The surface this nanobody covers, on a copper-binding protein from Burkholderiales, consists mostly of strands and loops. It is rich in methionine and proline, with threonines and acidic side chains alongside.

Target sequence: MTNGVVQAVDASEGVVTLKHGEIVNMQMPAMTMPFSVADKKALGAVKTGDNVRFRVEMVKNPPTVTRIEPAR

Starting nanobody: QVQLQESGGGLVQAGGSLTLSCAVSGLTRYVQAIGWFRQAPGKEREFVAAIRWRDGSTYYTDSVKGRFTISRDNAKNTVFLQMNSLKPEDTAVYYCAAALDRDATDPSEQRLYFYWGQGTQVTVSS

Computed backbone of the complex, before any changes:
Amino acid sequence: MTNGVVQAVDASEGVVTLKHGEIVNMQMPAMTMPFSVADKKALGAVKTGDNVRFRVEMVKNPPTVTRIEPAR
Amino acid sequence: QVQLQESGGGLVQAGGSLTLSCAVSGLTRYVQAIGWFRQAPGKEREFVAAIRWRDGSTYYTDSVKGRFTISRDNAKNTVFLQMNSLKPEDTAVYYCAAALDRDATDPSEQRLYFYWGQGTQVTVSS
Repeated sequence: MTNGVVQAVDASEGVVTLKHGEIVNMQMPAMTMPFSVADKKALGAVKTGDNVRFRVEMVKNPPTVTRIEPAR
Repeated sequence: QVQLQESGGGLVQAGGSLTLSCAVSGLTRYVQAIGWFRQAPGKEREFVAAIRWRDGSTYYTDSVKGRFTISRDNAKNTVFLQMNSLKPEDTAVYYCAAALDRDATDPSEQRLYFYWGQGTQVTVSS
């Protein structure tokens, strides 16, 4: 799981934009990137400005958020 | 979510020209840059050219400056790579790729690209 800050949510398209640090398992540097989310319902629990924990996996060419939840 | 499809590759004699196309579809509003990369057999993939989506700024690796031109059709989500004065060392599979990082300042950095096309072969005979 990686920590990030929600920059934008597009629930209709199932996209969350996250400012995050390096994601080593993806060889992804620190960036602010829009991610498709595997389960759009998870976006109902987050909003712009939230600190979150999330998991990214390569799902056939695009990186995809497979888990996302508010950080406690 | 962003799909890229290359076309226009082929066989050409040295000194000749080709135009590659990259059709971009899906969530195109998130695209920050489109880049062309190439990979010759036995070599690592290398940066060729990029165009920043917002302002149309262009970037080229030194070996293609003055010979290749990247451009965008604003009415379509299509990026072109015009390749002139082709040399045998330009032989490679050419890939287009999309960078969606809002903070990126260097579109030549391959680590920023996570959306890739299937590639199109360019072969330049002597």

None of these binders has been made or assayed; their structures and binding effects are all computed. Numbering is sequential along each chain rather than by an antibody scheme, and residues are the binder's unless marked as the target's. Each design is compared with the parent sequence, the best one so far.

What does L100G/L112F do to affinity? In CDR3, Leu100 rests on target Pro34, while Leu112 grazes target Pro29 and Met31.

Prediction: It reduces affinity sharply. Phe112 settles against target Pro29 and Met31, but Gly100 hardly reaches the surface and Arg102 leaves target Thr17. Uncovering the proline probably costs more than the new ring returns.

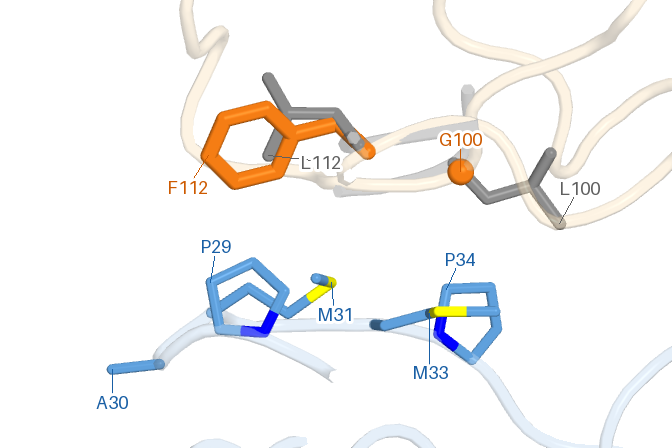
L100G/L112F near target Pro29, Met31 and Pro34, with old side chains gray, new ones orange and target residues blue. These views use one predicted model apiece and draw its polar contacts as dashes; the description keeps to bonds found in a majority of the models.

Should we expect Y30L/D101Y to leave binding intact, or change it? Tyr30, in CDR1, lies against target Val15 and Pro34. Asp101 touches target Met31 and hydrogen-bonds to the target's Thr32 backbone.

Prediction: Change it, much for the worse. No reliable bound arrangement emerges, so contacts cannot explain the loss.

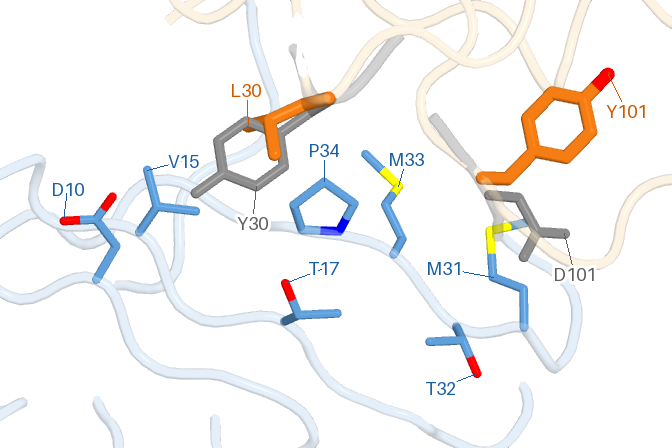
Y30L/D101Y near target Val15, Met31, Thr32 and Pro34.

Is D101N/R102P a stronger binder than the parent sequence, or a weaker one? Asp101 bonds to the target's Thr32 backbone. Arg102 lies against target Thr17 and Thr32, pairing backbone to backbone with the latter.

Prediction: A far weaker one. Asn101 and Pro102 still touch the target, but their hydrogen bonds vanish, as does Asp103's to target Thr32. Proline has no backbone NH to donate, which may help undo the pairing.

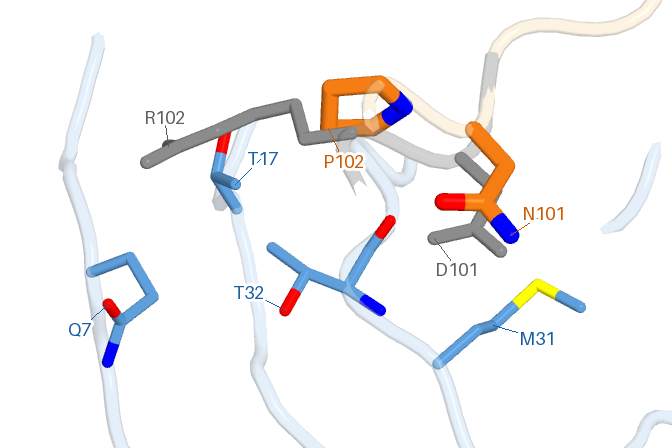
D101N/R102P near target Thr17, Met31 and Thr32.

Does R102D/Y115L give the target a stronger partner? Arg102 contacts target Thr17 and Thr32, and Tyr115, late in CDR3, contacts target Met33, Pro62 and Pro63.

Prediction: No, a much weaker one. The binder cannot be placed with confidence, and the charge reversal, the missing ring or both could be responsible.

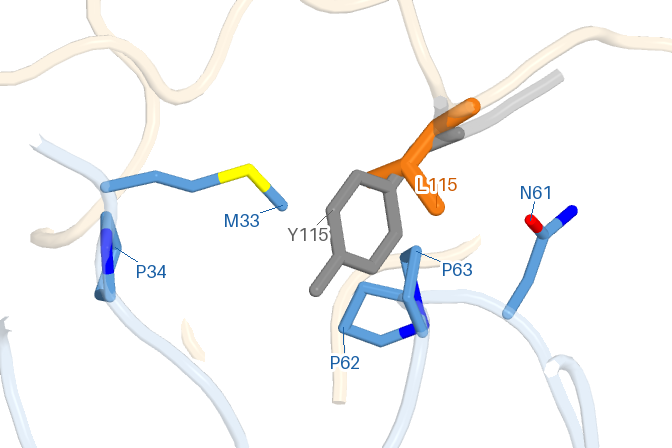
Y115L near target Met33, Pro62 and Pro63.

Is D55G/L112R tolerated without loss of affinity? Asp55, in CDR2, has no lasting target contact, and Leu112 only brushes target Pro29 and Met31.

Prediction: Yes, and affinity even improves, making this the parent sequence. Arg112 lies on target Pro29 and hydrogen-bonds to the target's Ala30 backbone, while Asp103 gains packing and a backbone bond at target Thr32. Arginine's long, polar reach plausibly helps, though Gly55, still off the interface, may contribute.

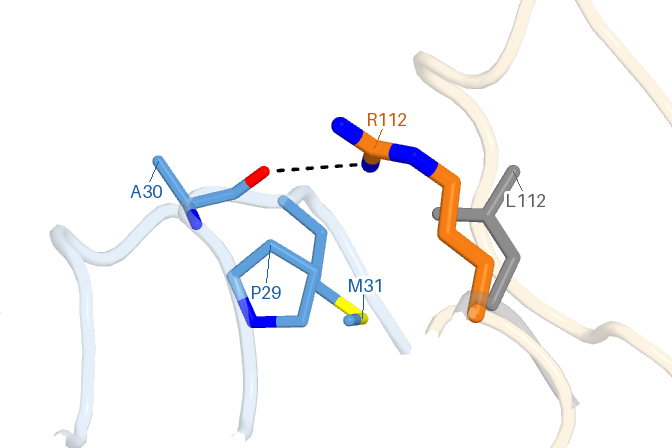
L112R near target Pro29, Ala30 and Met31.

How does D103Y/R111G affect affinity? Asp103 touches and hydrogen-bonds to target Thr32, and Arg111 leans on target Pro29.

Prediction: It reduces affinity. Tyr103 meets the threonine without hydrogen bonds, Gly111 scarcely reaches the proline, and Phe114 leaves target Met33. Any of these losses could matter.

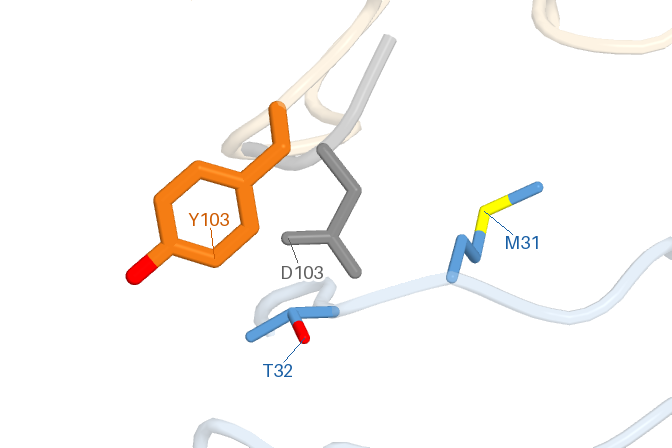
D103Y near target Met31 and Thr32.

Will L100Y/D103N leave binding intact, or change it? Leu100 covers target Pro34, and Asp103 bonds to both the side chain and backbone of target Thr32.

Prediction: Change it, greatly for the worse. Tyr100 still covers the proline, but Asn103 keeps only the side-chain bond, and the contacts of Phe114 and Tyr115 shift. The bulkier tyrosine may reseat the loop unfavorably.

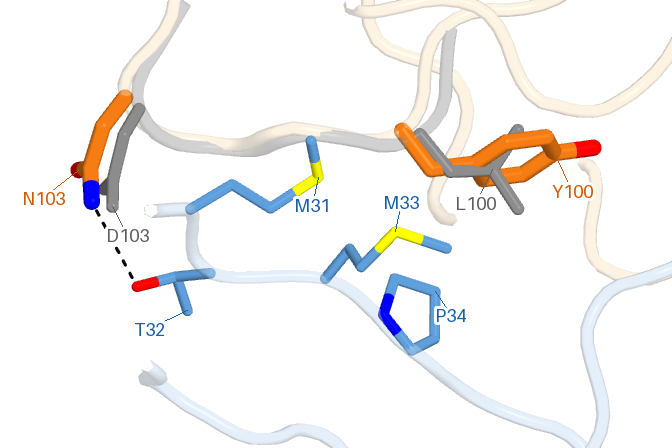
L100Y/D103N near target Thr32 and Pro34.

Which better describes A99S/A104I, a stronger binder or a weaker one? Neither CDR3 alanine touches the target consistently.

Prediction: A stronger binder, and the new parent sequence. Ser99 and Ile104 also stay clear of the target, while Asp103 loses packing on target Thr32 and Phe114 on target Met31 and Met33. The contacts do not explain this gain.

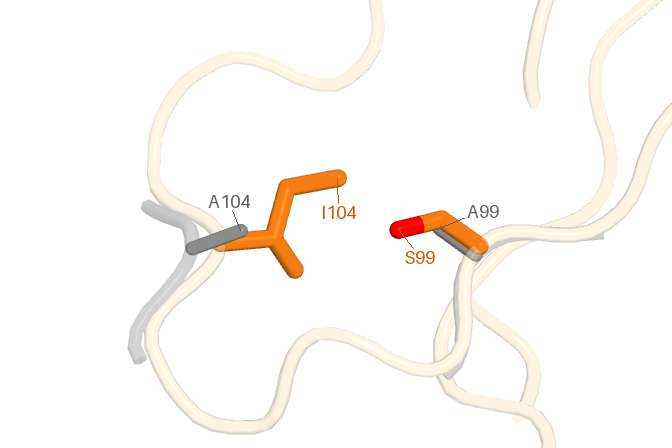
A99S/A104I, with no target residue close enough to draw.

Does the target gain a stronger partner in R111N/Y115M? Arg111 rests on target Pro29, and Tyr115 on target Pro62 and Pro63.

Prediction: No, a roughly equivalent one, so the parent sequence stays. Asn111 retains target Pro29 and Met115 retains target Pro62, which is apparently enough here.

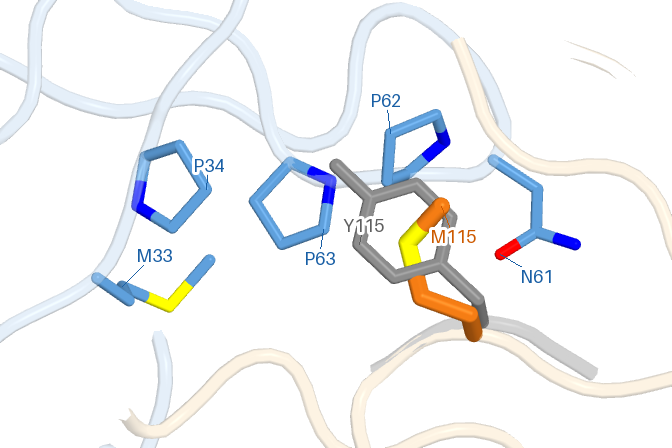
Y115M near target Pro62 and Pro63.

Can the binder take F114W/Y115F without losing affinity? Phe114 touches target Met28 and Pro63, and Tyr115 touches target Pro62 and Pro63.

Prediction: Yes, and affinity improves, so both mutations are carried forward. Trp114 spreads across target Met26, Gln27, Met28, Met58 and Pro63. Phe115 meets target Met33 and Pro62, and Leu27 meets target Glu13. Flexible methionines mold well around aromatic rings, so the larger indole probably helps, although its effect is not isolated.

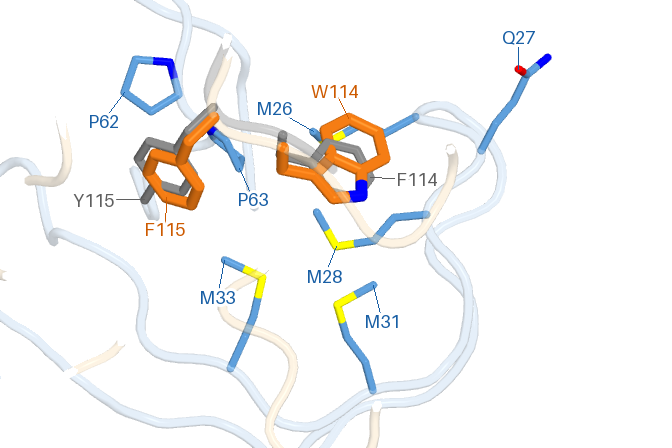
F114W/Y115F near target Met26, Met28, Met33, Pro62 and Pro63.

What does R112I/W114F do to affinity? Arg112 contacts target Pro29 and the target's Ala30 backbone, while Trp114 spans the methionine patch around target Met28.

Prediction: It reduces affinity. Ile112 touches target Met31 instead, with no hydrogen bond, and Phe114 keeps only target Met28 and Pro63. These losses seem to outweigh gains elsewhere, including a salt bridge from Arg29 to target Glu13.

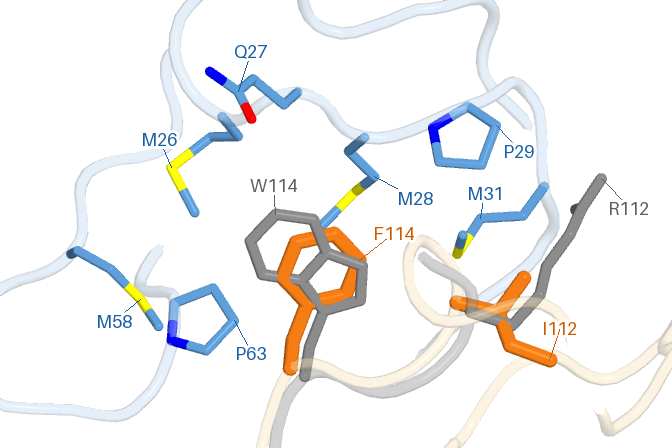
R112I/W114F near target Met26, Met28, Pro29 and Met31.

Should Y30D/L100I preserve binding, or change it? Tyr30 and Leu100 share target Pro34, and the tyrosine also reaches target Val15.

Prediction: Change it, much for the worse. Both replacements keep the proline and Ile100 adds target Met33, but the valine contact goes, along with others including Arg29's salt bridge to target Asp10. That nearby acid may repel Asp30.

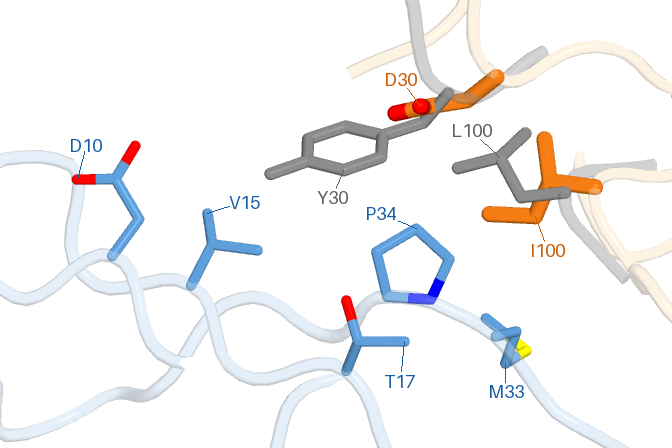
Y30D/L100I near target Asp10, Val15, Met33 and Pro34.

Is D101N/W114F stronger or weaker than the parent sequence? Asp101 touches target Met31 and bonds to the target's Thr32 backbone, and Trp114 covers the methionine patch.

Prediction: Weaker. Asn101 loses the backbone bond, Asp103 loses a bond to the same threonine, and Phe114 gives up target Met26, Gln27 and Met58. Asparagine appears unable to stand in for aspartate here, but the smaller ring may share the blame.

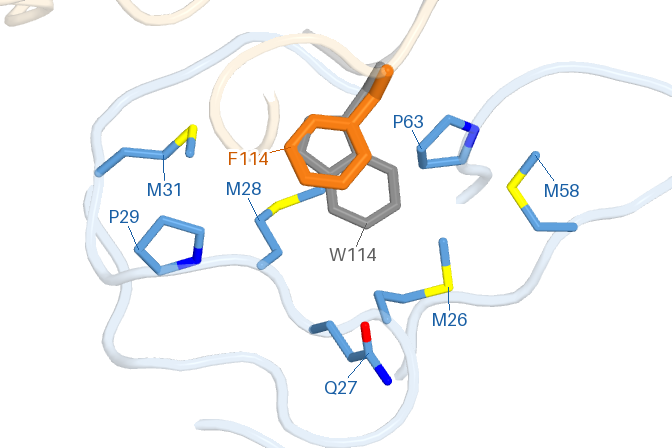
W114F near target Met26, Gln27, Met28 and Met58.

Would D103F/R112Y give the target a stronger partner? Asp103 hydrogen-bonds to target Thr32, while Arg112 lies on target Pro29 and bonds to the target's Ala30 backbone.

Prediction: No, an about equal one, and it is not kept. Phe103 rests on target Thr32, and Tyr112 on target Pro29 and Met31. Aromatic packing may offset the missing hydrogen bonds.

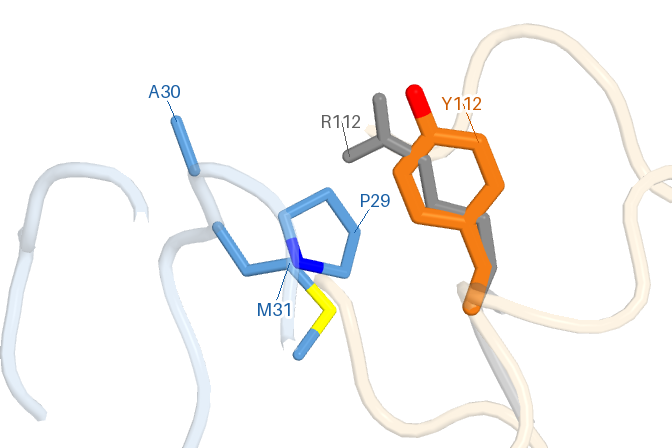
R112Y near target Pro29, Ala30 and Met31.

Is R29Y/Y30R tolerated without loss of affinity? In CDR1, Arg29 forms a salt bridge with target Asp10, and Tyr30 covers target Val15 and Pro34.

Prediction: No, affinity is lost. Tyr29 finds no stable contact, while Arg30 takes over the salt bridge and keeps the proline but not the valine. A new backbone bond from Trp116 to target Asn61 seemingly cannot repay that lost packing.

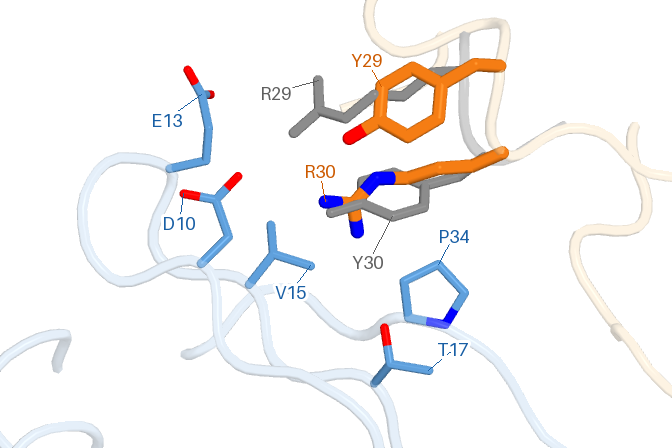
R29Y/Y30R near target Asp10, Val15 and Pro34.

What happens to affinity with Y30T/D101L? Tyr30 sits against target Val15 and Pro34, and Asp101 engages target Met31 and the target's Thr32 backbone.

Prediction: It falls steeply. The modelled placement is too uncertain to read contacts from, though threonine lacks the ring's reach and leucine's side chain cannot hydrogen-bond.

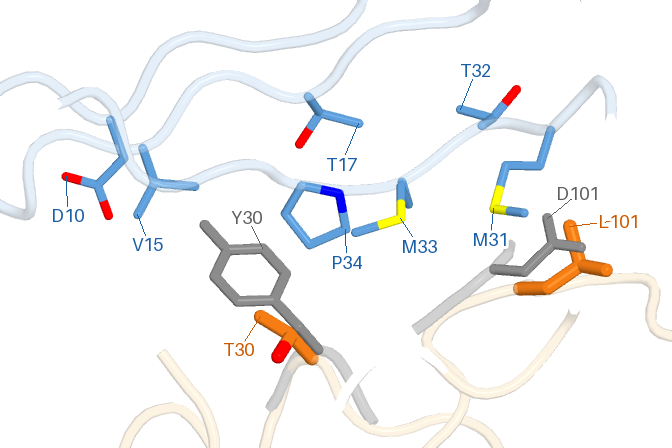
Y30T/D101L, laid onto the earlier design's pose, near target Val15, Met31, Thr32 and Pro34.

Should we expect Y30K/R102Y to leave binding intact, or change it? Tyr30 touches target Val15 and Pro34, while Arg102 lies along target Thr17 and Thr32.

Prediction: Change it, for the worse. Tyr102 preserves arginine's contacts, backbone pairing included, and adds target Pro34. Lys30 loses the valine, making it the likelier cause.

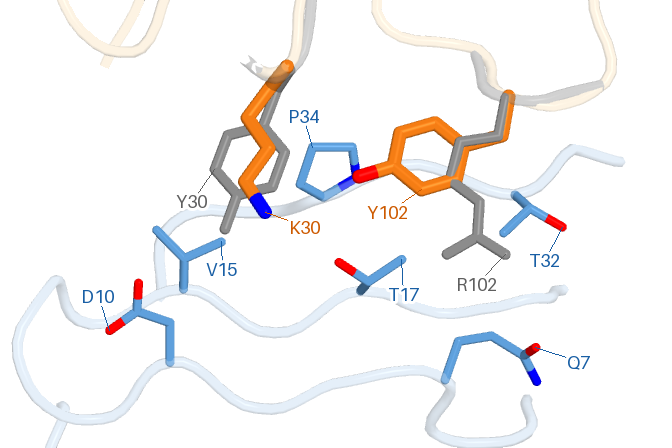
Y30K/R102Y near target Val15, Thr17, Thr32 and Pro34.

Does R111L/W114T make a stronger binder, or a weaker one? Arg111 leans on target Pro29, and Trp114 spans the methionine patch.

Prediction: A weaker one. Leu111 keeps the proline, but Thr114 touches only target Met33, which Phe115 releases. Threonine is probably too small to cover the patch.

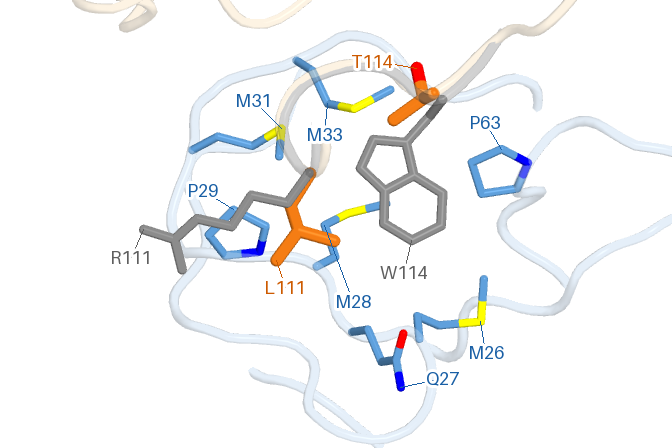
R111L/W114T near target Met26, Met28, Pro29 and Met33.

Does Y30D/F115Y offer the target a stronger partner? Tyr30 contacts target Val15 and Pro34, and Phe115 contacts target Met33 and Pro62.

Prediction: No, a far weaker one. Each replacement keeps only its proline. Since earlier parent sequences carry Tyr115, suspicion falls mainly on Asp30, a charge placed against nonpolar surface.

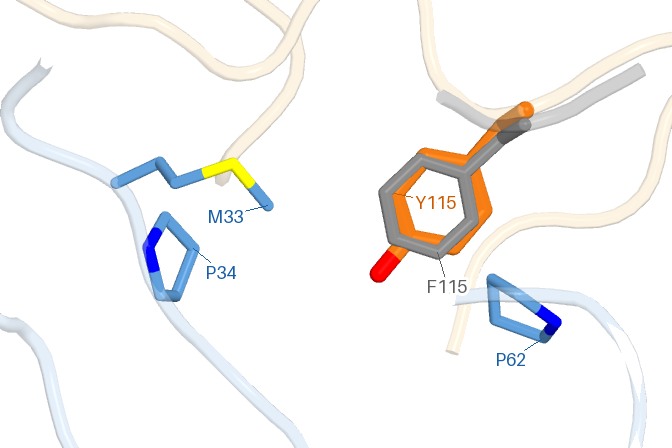
F115Y near target Met33, Pro34 and Pro62.

The best design overall carries D55G/A99S/A104I/L112R/F114W/Y115F. It is predicted to bind far better than the starting nanobody, with a confidently modelled interface.

Final sequence: QVQLQESGGGLVQAGGSLTLSCAVSGLTRYVQAIGWFRQAPGKEREFVAAIRWRGGSTYYTDSVKGRFTISRDNAKNTVFLQMNSLKPEDTAVYYCAASLDRDITDPSEQRRYWFWGQGTQVTVSS

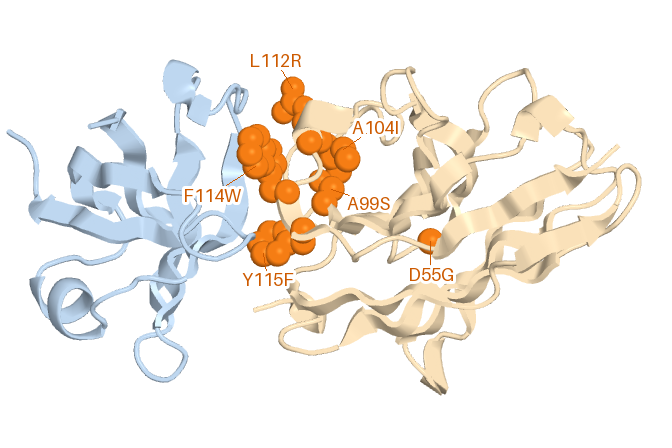
The whole final complex, with the target pale blue, the binder pale orange and side chains that differ from the start as orange spheres.

Because the mutations come in pairs, lessons about single positions are inferences. The predictions favor nonpolar cover for this surface: tyrosine at 30 over target Val15 and Pro34, leucine at 100 on the same proline, tryptophan at 114 across the methionines, and a hydrophobic residue such as phenylalanine at 115 on target Pro62. They also favor hydrogen bonds to the target's Thr32 backbone, from aspartate at 101 and the main chain of 102, with Arg29 facing target Asp10.

Positions 103, 111 and 112 look more adaptable. Asp103 and Arg112 supply hydrogen bonds, yet an aromatic pair fares about as well, and asparagine can touch the target's proline from 111. Gly55, Ser99 and Ile104 accompany predicted gains without steady contacts of their own. The predictions argue against small or charged residues at 30, especially aspartate, as well as glycine or tyrosine at 100, removing the acid at 101, proline or aspartate at 102, and shrinking the ring at 114.